Substitutions in a minibinder against a conserved protein from Sulfolobus acidocaldarius

The target was a conserved protein from Sulfolobus acidocaldarius, possibly one domain of it, with the sequence: MSILDQEEFQELNKYKGRLDVDVIRNILEMIEDDYRKSNNILSSAIYAYSENIQFVKQNKAFFDLLLKILQKYANKIGLENVSTLIITVLS

The starting 65-residue minibinder was: SSERFRRILARALSTARELAAKIPEVKDEVEREYEELAKELEEAETEEELEEIKERILEIFYRVA

This is the structural model for those sequences.
């Protein structure tokens, strides 16, 4: 049984109300779509970040945290499940 | 909109339930919590009620994911 490290999600919670959640959801969906073909979370995140580069640059600390979470948990509990958790925390 | 927030919470609750189903030690407890929270989510009328439901869903996530 995998145990989720809550520290990163607690740090994520500090961004609640500070980011456009619809934009974050769109970026996560882009990662998910690419990941179904690539099976490589890092390359999929780089692709999606590059397509949204102005927003990512404006919120760099958040997107560094997001990538860390995705790399750590996407294969442990499934990328769509991690995305759901992230969106829930930020909403 | 509160309708969007409800949909986010409904998806989160369903996801938490699915993850819990893989863990025998918490499966039955989370299934009961799922049924209770699903009803409360349908009946909630205020953002404050929705925020309380969100916190309870996140607690399930932290236990099962």
């Amino acid at each position: 049984m995998s145990i989720l490290d809550q520290e990163e999600f607690q740090e994520l919670n500090k961004y609640k109300g500070r980011l456009d959640v619809d934009v974050i959801r769109n970026i996560l969906e882009m990662i998910e779509d690419d990941y179904r073909k690539s099976n490589n979370i890092l390359s999929s995140a780089i692709y999606a970040y590059s397509e949204n580069i102005q927003f990512v640059k404006q919120n760099k600390a958040f997107f560094d945290l997001l990538l860390k979470i995705l790399q750590k948990y996407a294969n442990k509990i499934g990328l769509e499940n991690v995305s759901t958790l992230i969106i829930t925390v930020l909403s | 909109s509160s309708e969007r927030f409800r949909r986010i919470l409904a998806r989160a609750l369903s996801t938490a339930r699915e993850l819990a189903a893989k863990i025998p030690e918490v499966k039955d407890e989370v299934e009961r919590e799922y049924e209770e929270l699903a009803k409360e989510l349908e009946e909630a009328e205020t953002e404050e009620e929705l925020e309380e439901i969100k916190e309870r869903i996140l607690e399930i996530f932290y236990r099962v994911a």

All structures and changes in binding described here were computed predictions, not laboratory measurements.

The first trial, T15Y in helix 1 of the binder, was predicted to be very harmful. Thr15 had rested against the target's Asn81 and Thr84, whereas the tyrosine variant could not be placed on the target with confidence. The ring was probably too large for this close approach, and the starting design remained the baseline.

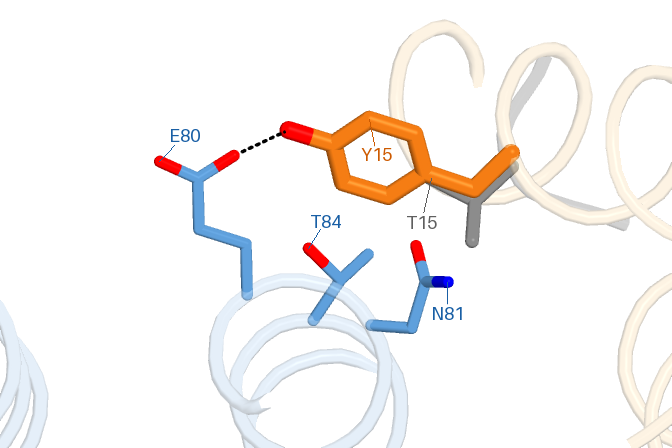
T15Y beside target Glu80, Asn81 and Thr84, with the old side chain in gray, the new one in orange and target residues in blue. Throughout, dashed lines are the polar contacts of just the one model drawn; some don't hold up in repeat predictions, and the text doesn't count them.

With T15S, the modelled interface improved, and the variant became the baseline. Serine, which keeps threonine's hydroxyl but lacks its methyl group, traded the earlier packing for a hydrogen bond to target Asn81. Elsewhere, binder Leu19 came to lie against target Ile77 and Asn81, and binder Ala65 gained a main-chain hydrogen bond with target Ile3. The smaller residue may have let the binder settle more closely.

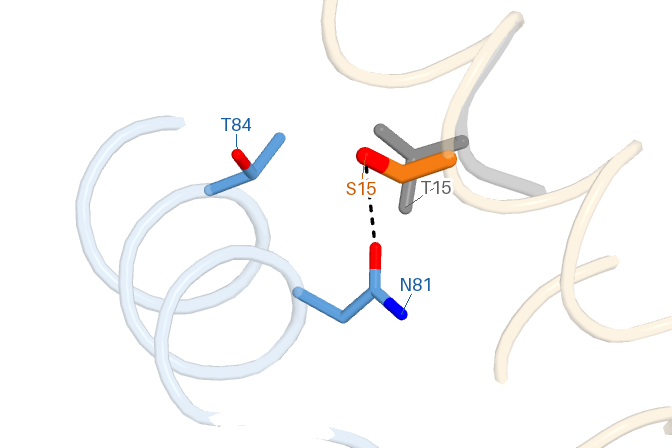
T15S with target Asn81 and Thr84.

L9Q, also in helix 1, was expected to give a weaker binder and was not kept. Leu9 had only grazed target Thr88, and glutamine made no lasting contact. So small a difference hardly explains the result, although a polar amide may have disturbed the binder's own hydrophobic packing.

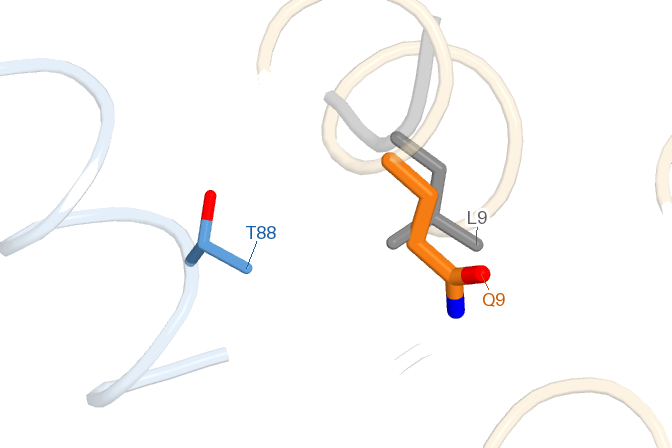
L9Q near target Thr88.

In helix 3, K54F made the modelled interaction much weaker. Despite lying near the like-charged target Lys16, Lys54 had leaned on target Thr88 and hydrogen-bonded to the main chain of Thr88 and Ser91. A phenyl ring cannot donate such bonds, which may be why no reliable binding mode emerged. Lysine was retained.

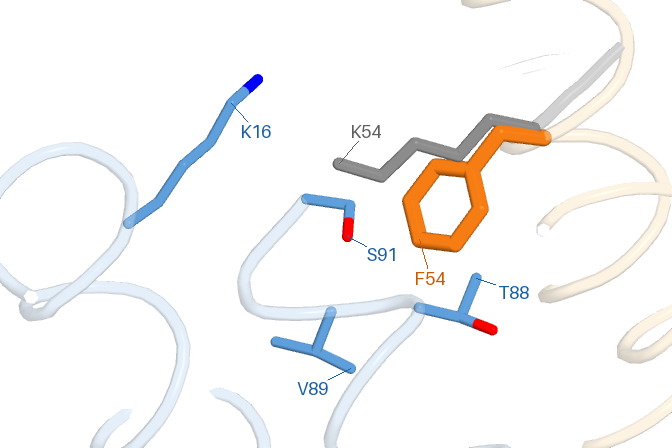
K54F, laid onto the earlier design's pose, with target Lys16, Thr88, Val89 and Ser91.

The helix 1 substitution E18D was predicted to be helpful and joined the baseline. Glu18 had been in marginal contact with target Asn81, while aspartate, with the same charge on a shorter side chain, had no persistent partner on the target. The contacts did not account for the gain.

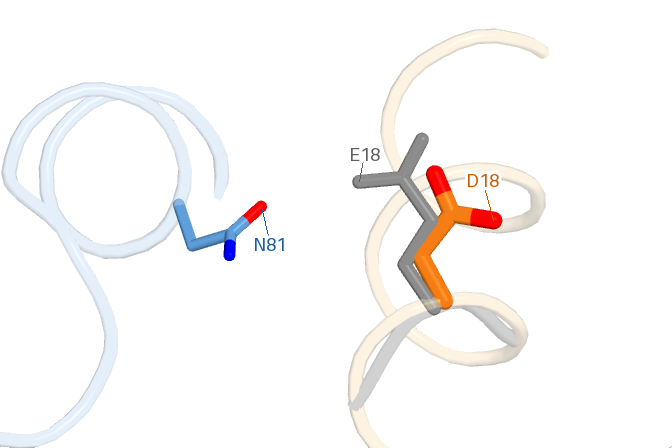
E18D near target Asn81.

The modelled interface deteriorated sharply with L19F. Leu19 in helix 1 had fitted against target Ile77 and Asn81, but with phenylalanine the binder's placement became uncertain. Both residues are hydrophobic, so the size or rigid shape of the ring was the likely obstacle, and leucine stayed.

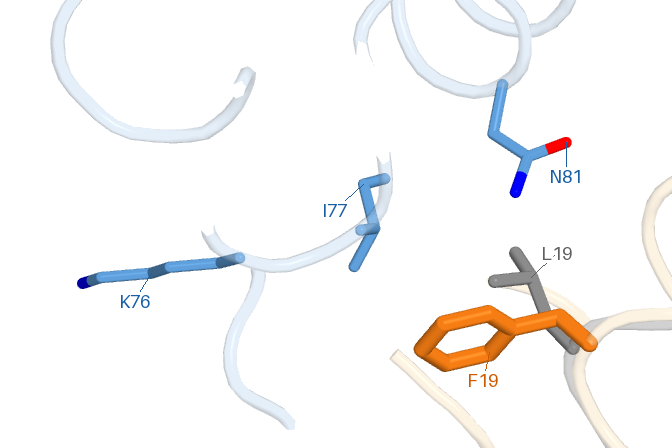
L19F with target Lys76, Ile77 and Asn81.

D18N was predicted to be harmless but brought no clear gain, so Asp18 remained. Neither residue engaged the target consistently, and the negative charge at this position appeared to matter little.

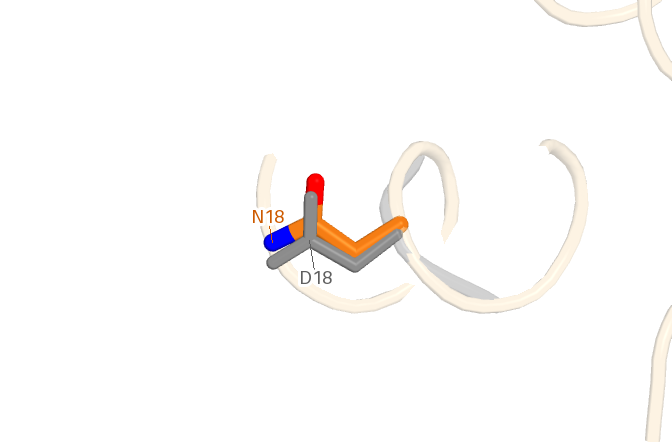
D18N, with no target residue close enough to be drawn.

F5Y, near the start of helix 1, weakened the modelled interaction and was dropped. Both rings lay against target Ser91, so the contacts offered no explanation. The added hydroxyl may have been awkward to accommodate.

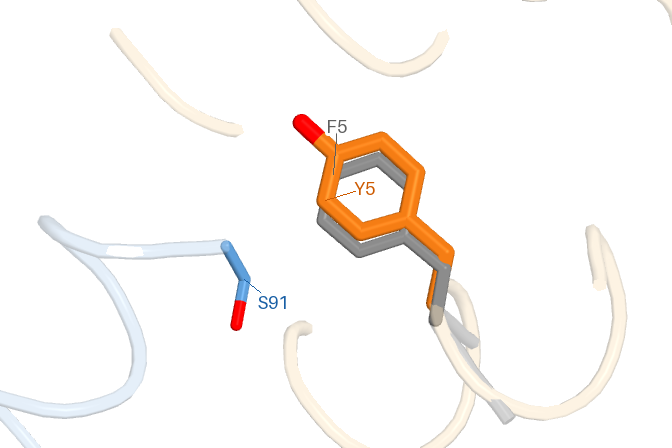
F5Y beside target Ser91.

I8E, a helical turn further on, was expected to give a far weaker binder. Ile8 had nestled against target Ile87 and Ser91. Glutamate instead formed a salt bridge with target Arg25 and a hydrogen bond to Ser91, while binder Lys54 lost its bond to the main chain of target Thr88. The new polar contacts apparently could not make up for these losses, and the baseline stood.

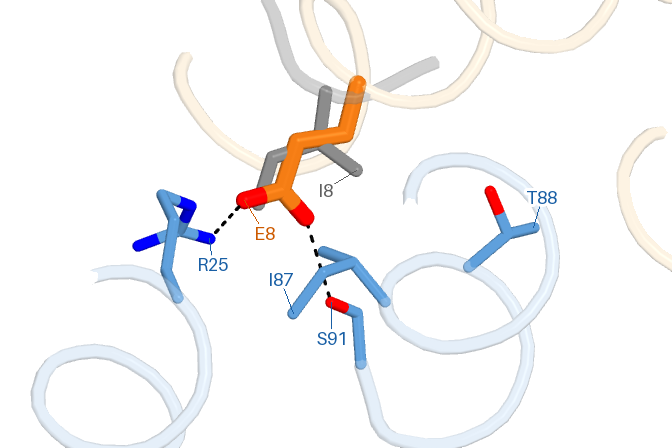
I8E among target Arg25, Ile87, Thr88 and Ser91.

The combination S15M/A16V/K39E/Y62F was predicted to be harmful and was not carried forward. Met15 touched target Asn81 and Thr84 but lacked serine's hydrogen bond. In helix 3, Phe62 kept tyrosine's contact with target Phe9, reached target Leu4 and Gln6, and bonded through its backbone to target Ser2. Binder positions 16 (helix 1) and 39 (helix 2) had no regular target contact before or after. Binder Leu19 also parted from target Asn81, and Lys54 lost its bond to target Thr88. Losing Ser15 was a plausible cause, but no substitution was isolated.

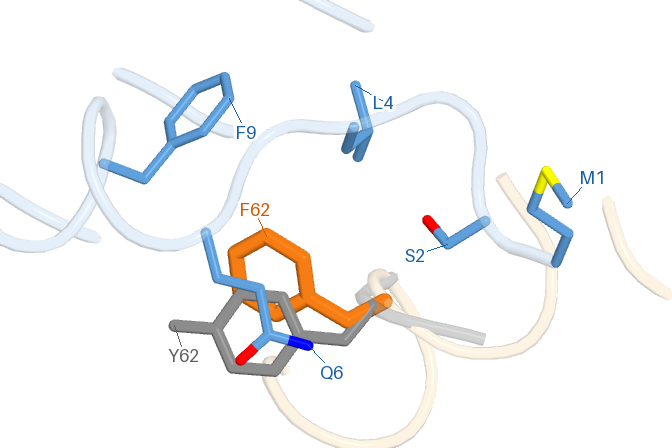
Y62F with target Met1, Ser2, Leu4, Gln6 and Phe9.

F5L/I8V/A20G/E52R strengthened the modelled interaction, and all four substitutions entered the baseline. Leu5 preserved phenylalanine's contact with target Ser91, while Val8 kept isoleucine's contact with target Ile87 and exchanged Ser91 for Thr88. Binder positions 20 (helix 1) and 52 (helix 3) stayed out of lasting contact. Smaller hydrophobic residues may have seated helix 1 better, although the gain could not be assigned to any one change.

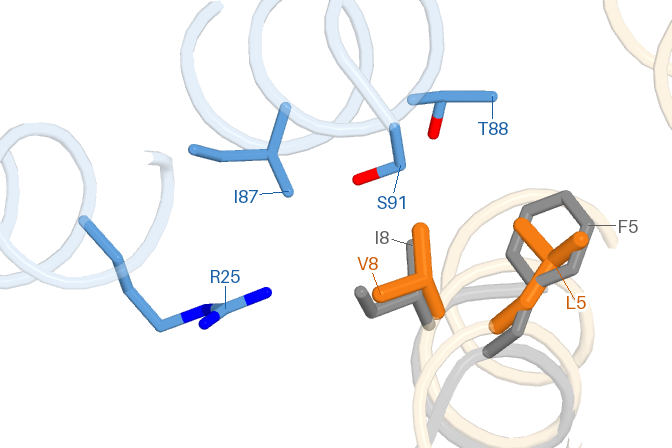
I8V and F5L with target Arg25, Ile87, Thr88 and Ser91.

With V8N/R11K/E51D/Y62F, the modelled interface deteriorated and the baseline was kept. Asn8 still met target Ile87 but replaced its contact with Thr88 by hydrogen bonds to target Arg25 and Ser91. Lys11 in helix 1, like arginine, merely brushed target Thr84. In helix 3, shortening Glu51 to aspartate removed a salt bridge with target Lys16, while Phe62 added target Gln6 and Phe9 to tyrosine's contacts with Ser2 and Leu4. The lost salt bridge and the amide at position 8 were both possible causes.

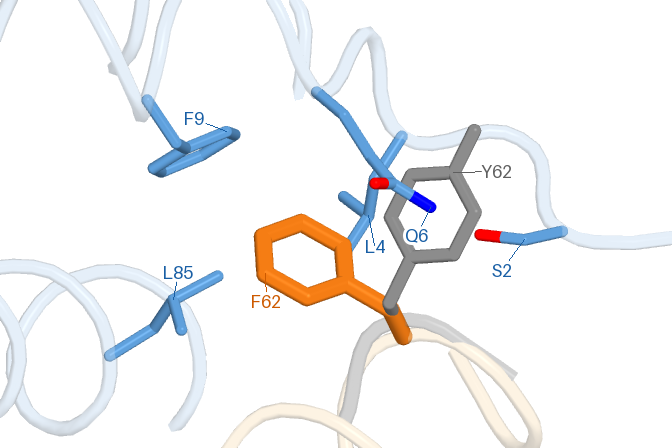
Y62F with target Ser2, Leu4, Gln6, Phe9 and Leu85.

A65G, at the binder's C-terminus, left the modelled interaction about as strong as before. Ala65 had hydrogen-bonded through its backbone to target Ser2 and Ile3 and sat against target Leu4 and Ile77, whereas glycine only skimmed these residues and Met1. These terminal contacts therefore seemed to contribute little, though alanine remained in the baseline.

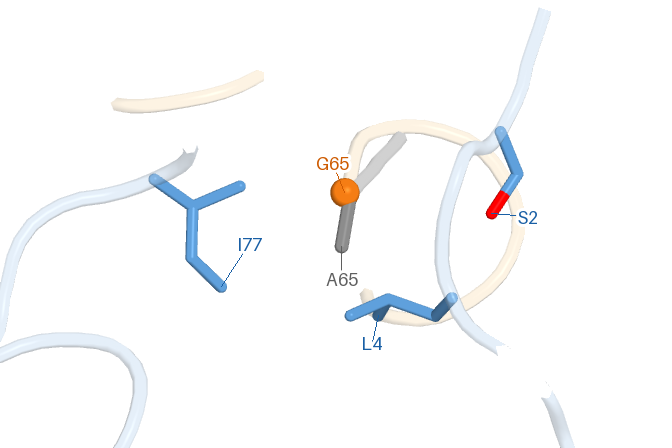
A65G beside target Ser2, Leu4 and Ile77.

L9Q/A12K/L58F/F61N was predicted to be severely harmful and was discarded. Binder Ala12 in helix 1 and Leu58 in helix 3 had converged on target Thr88, with Leu9 at the fringe, and binder Phe61 had covered target Leu85. The variant had no dependable position on the target. Crowding around Thr88 and loss of the aromatic cover could both have contributed, and L9Q had already been unfavorable alone.

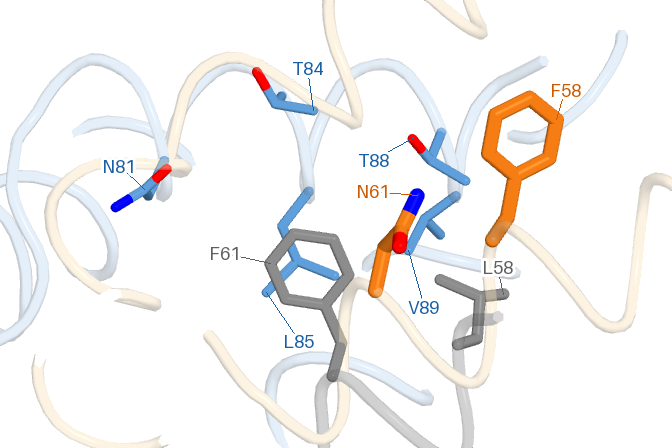
F61N and L58F, laid onto the earlier design's pose, with target Asn81, Thr84, Leu85, Thr88 and Val89.

E25Q/L58R/Y62F/A65G was expected to give a much weaker binder and was set aside. Arg58 lost leucine's packing against target Thr88 and made only glancing contact with target Gln10, Leu85 and Val89. Phe62 again added target Gln6 and Phe9, Gly65 retained only the main-chain bond with target Ile3, and binder loop position 25 had no consistent target partner in either form. Since A65G alone had been neutral, placing a charge at hydrophobic position 58 was a likely, though unproven, cause.

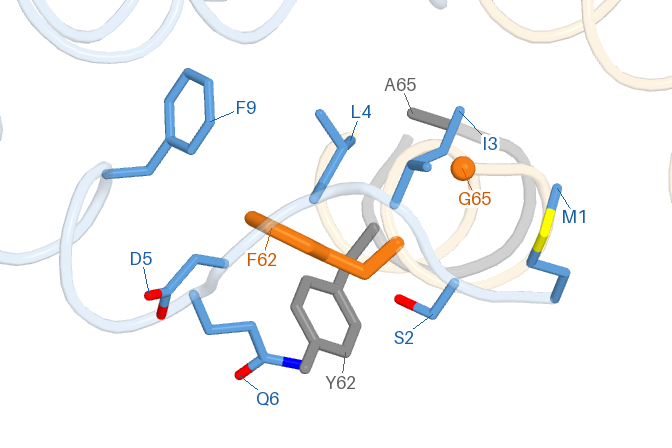
Y62F and A65G with target residues including Ser2, Ile3, Leu4, Gln6 and Phe9.

V8T left the modelled interface essentially unchanged, and valine was kept. Threonine has nearly the same branched shape and made the same contacts with target Ile87 and Thr88. A hydroxyl thus seemed tolerable here provided the fit was preserved.

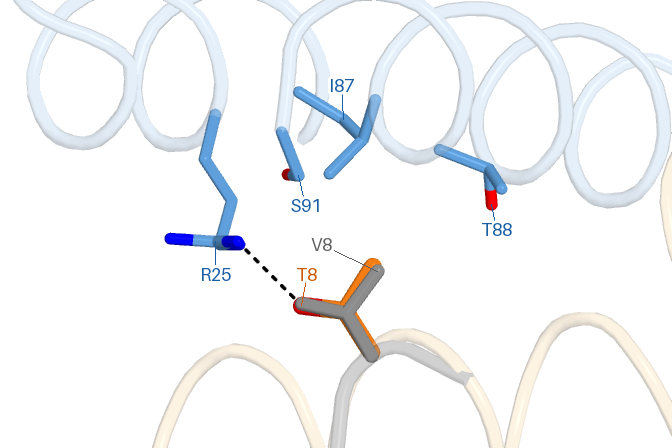
V8T among target Arg25, Ile87, Thr88 and Ser91.

With L5R/R11A/K54S/Y62L, the modelled interaction became far weaker, and the baseline stood. Binder Leu5 had contacted target Ser91, Arg11 had lightly met target Thr84, Lys54 had bonded to the target's main chain at Thr88, Val89 and Ser91, and Tyr62 had engaged target Ser2 and Leu4. No convincing complex was predicted for the variant. Serine was probably too short to replace lysine's bonds, in keeping with K54F, but the other substitutions may have shared the blame.

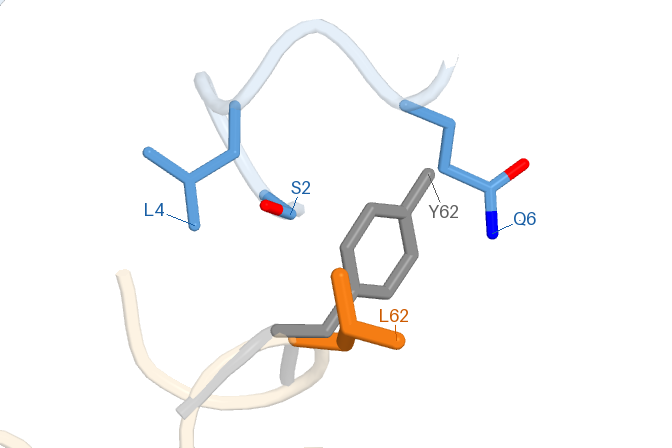
Y62L, laid onto the earlier design's pose, with target Ser2, Leu4 and Gln6.

The best design overall carried F5L/I8V/T15S/E18D/A20G/E52R. Its interface was modelled with confidence, and it was expected to be a far stronger binder than the starting design. Its sequence was: SSERLRRVLARALSSARDLGAKIPEVKDEVEREYEELAKELEEAETEEELERIKERILEIFYRVA

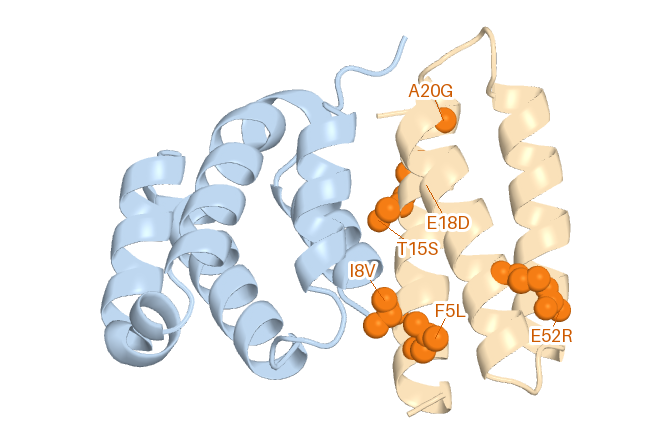
The final complex, with the target in pale blue, the binder in pale orange and side chains that differ from the start as orange spheres.

Taken together, the predictions favored a binder whose helices 1 and 3 fitted closely against the target from Ile77 to Ser91. On binder helix 1, this meant compact side chains: leucine at position 5, valine or threonine at 8, alanine at 12, serine at 15 to hydrogen-bond with target Asn81, and leucine at 19. Aspartate at 18 was preferred to glutamate for no evident reason, and asparagine served about equally well. On helix 3, the favored design used Lys54 to bond to the main chain at the end of the target's last helix, Glu51 to pair with target Lys16, and hydrophobic Leu58 and Phe61 to cover target Thr88 and Leu85. Binder Tyr62 and Ala65 met the target's N-terminal segment, and Arg4, never varied, paired with target Asp22. Support for Leu5, Ala12, Glu51, Leu58, Phe61 and Tyr62 came only from combined substitutions. The predictions most clearly disfavored aromatic bulk at binder positions 15 and 19, phenylalanine in place of Lys54, and glutamate at position 8, even though it formed a new salt bridge.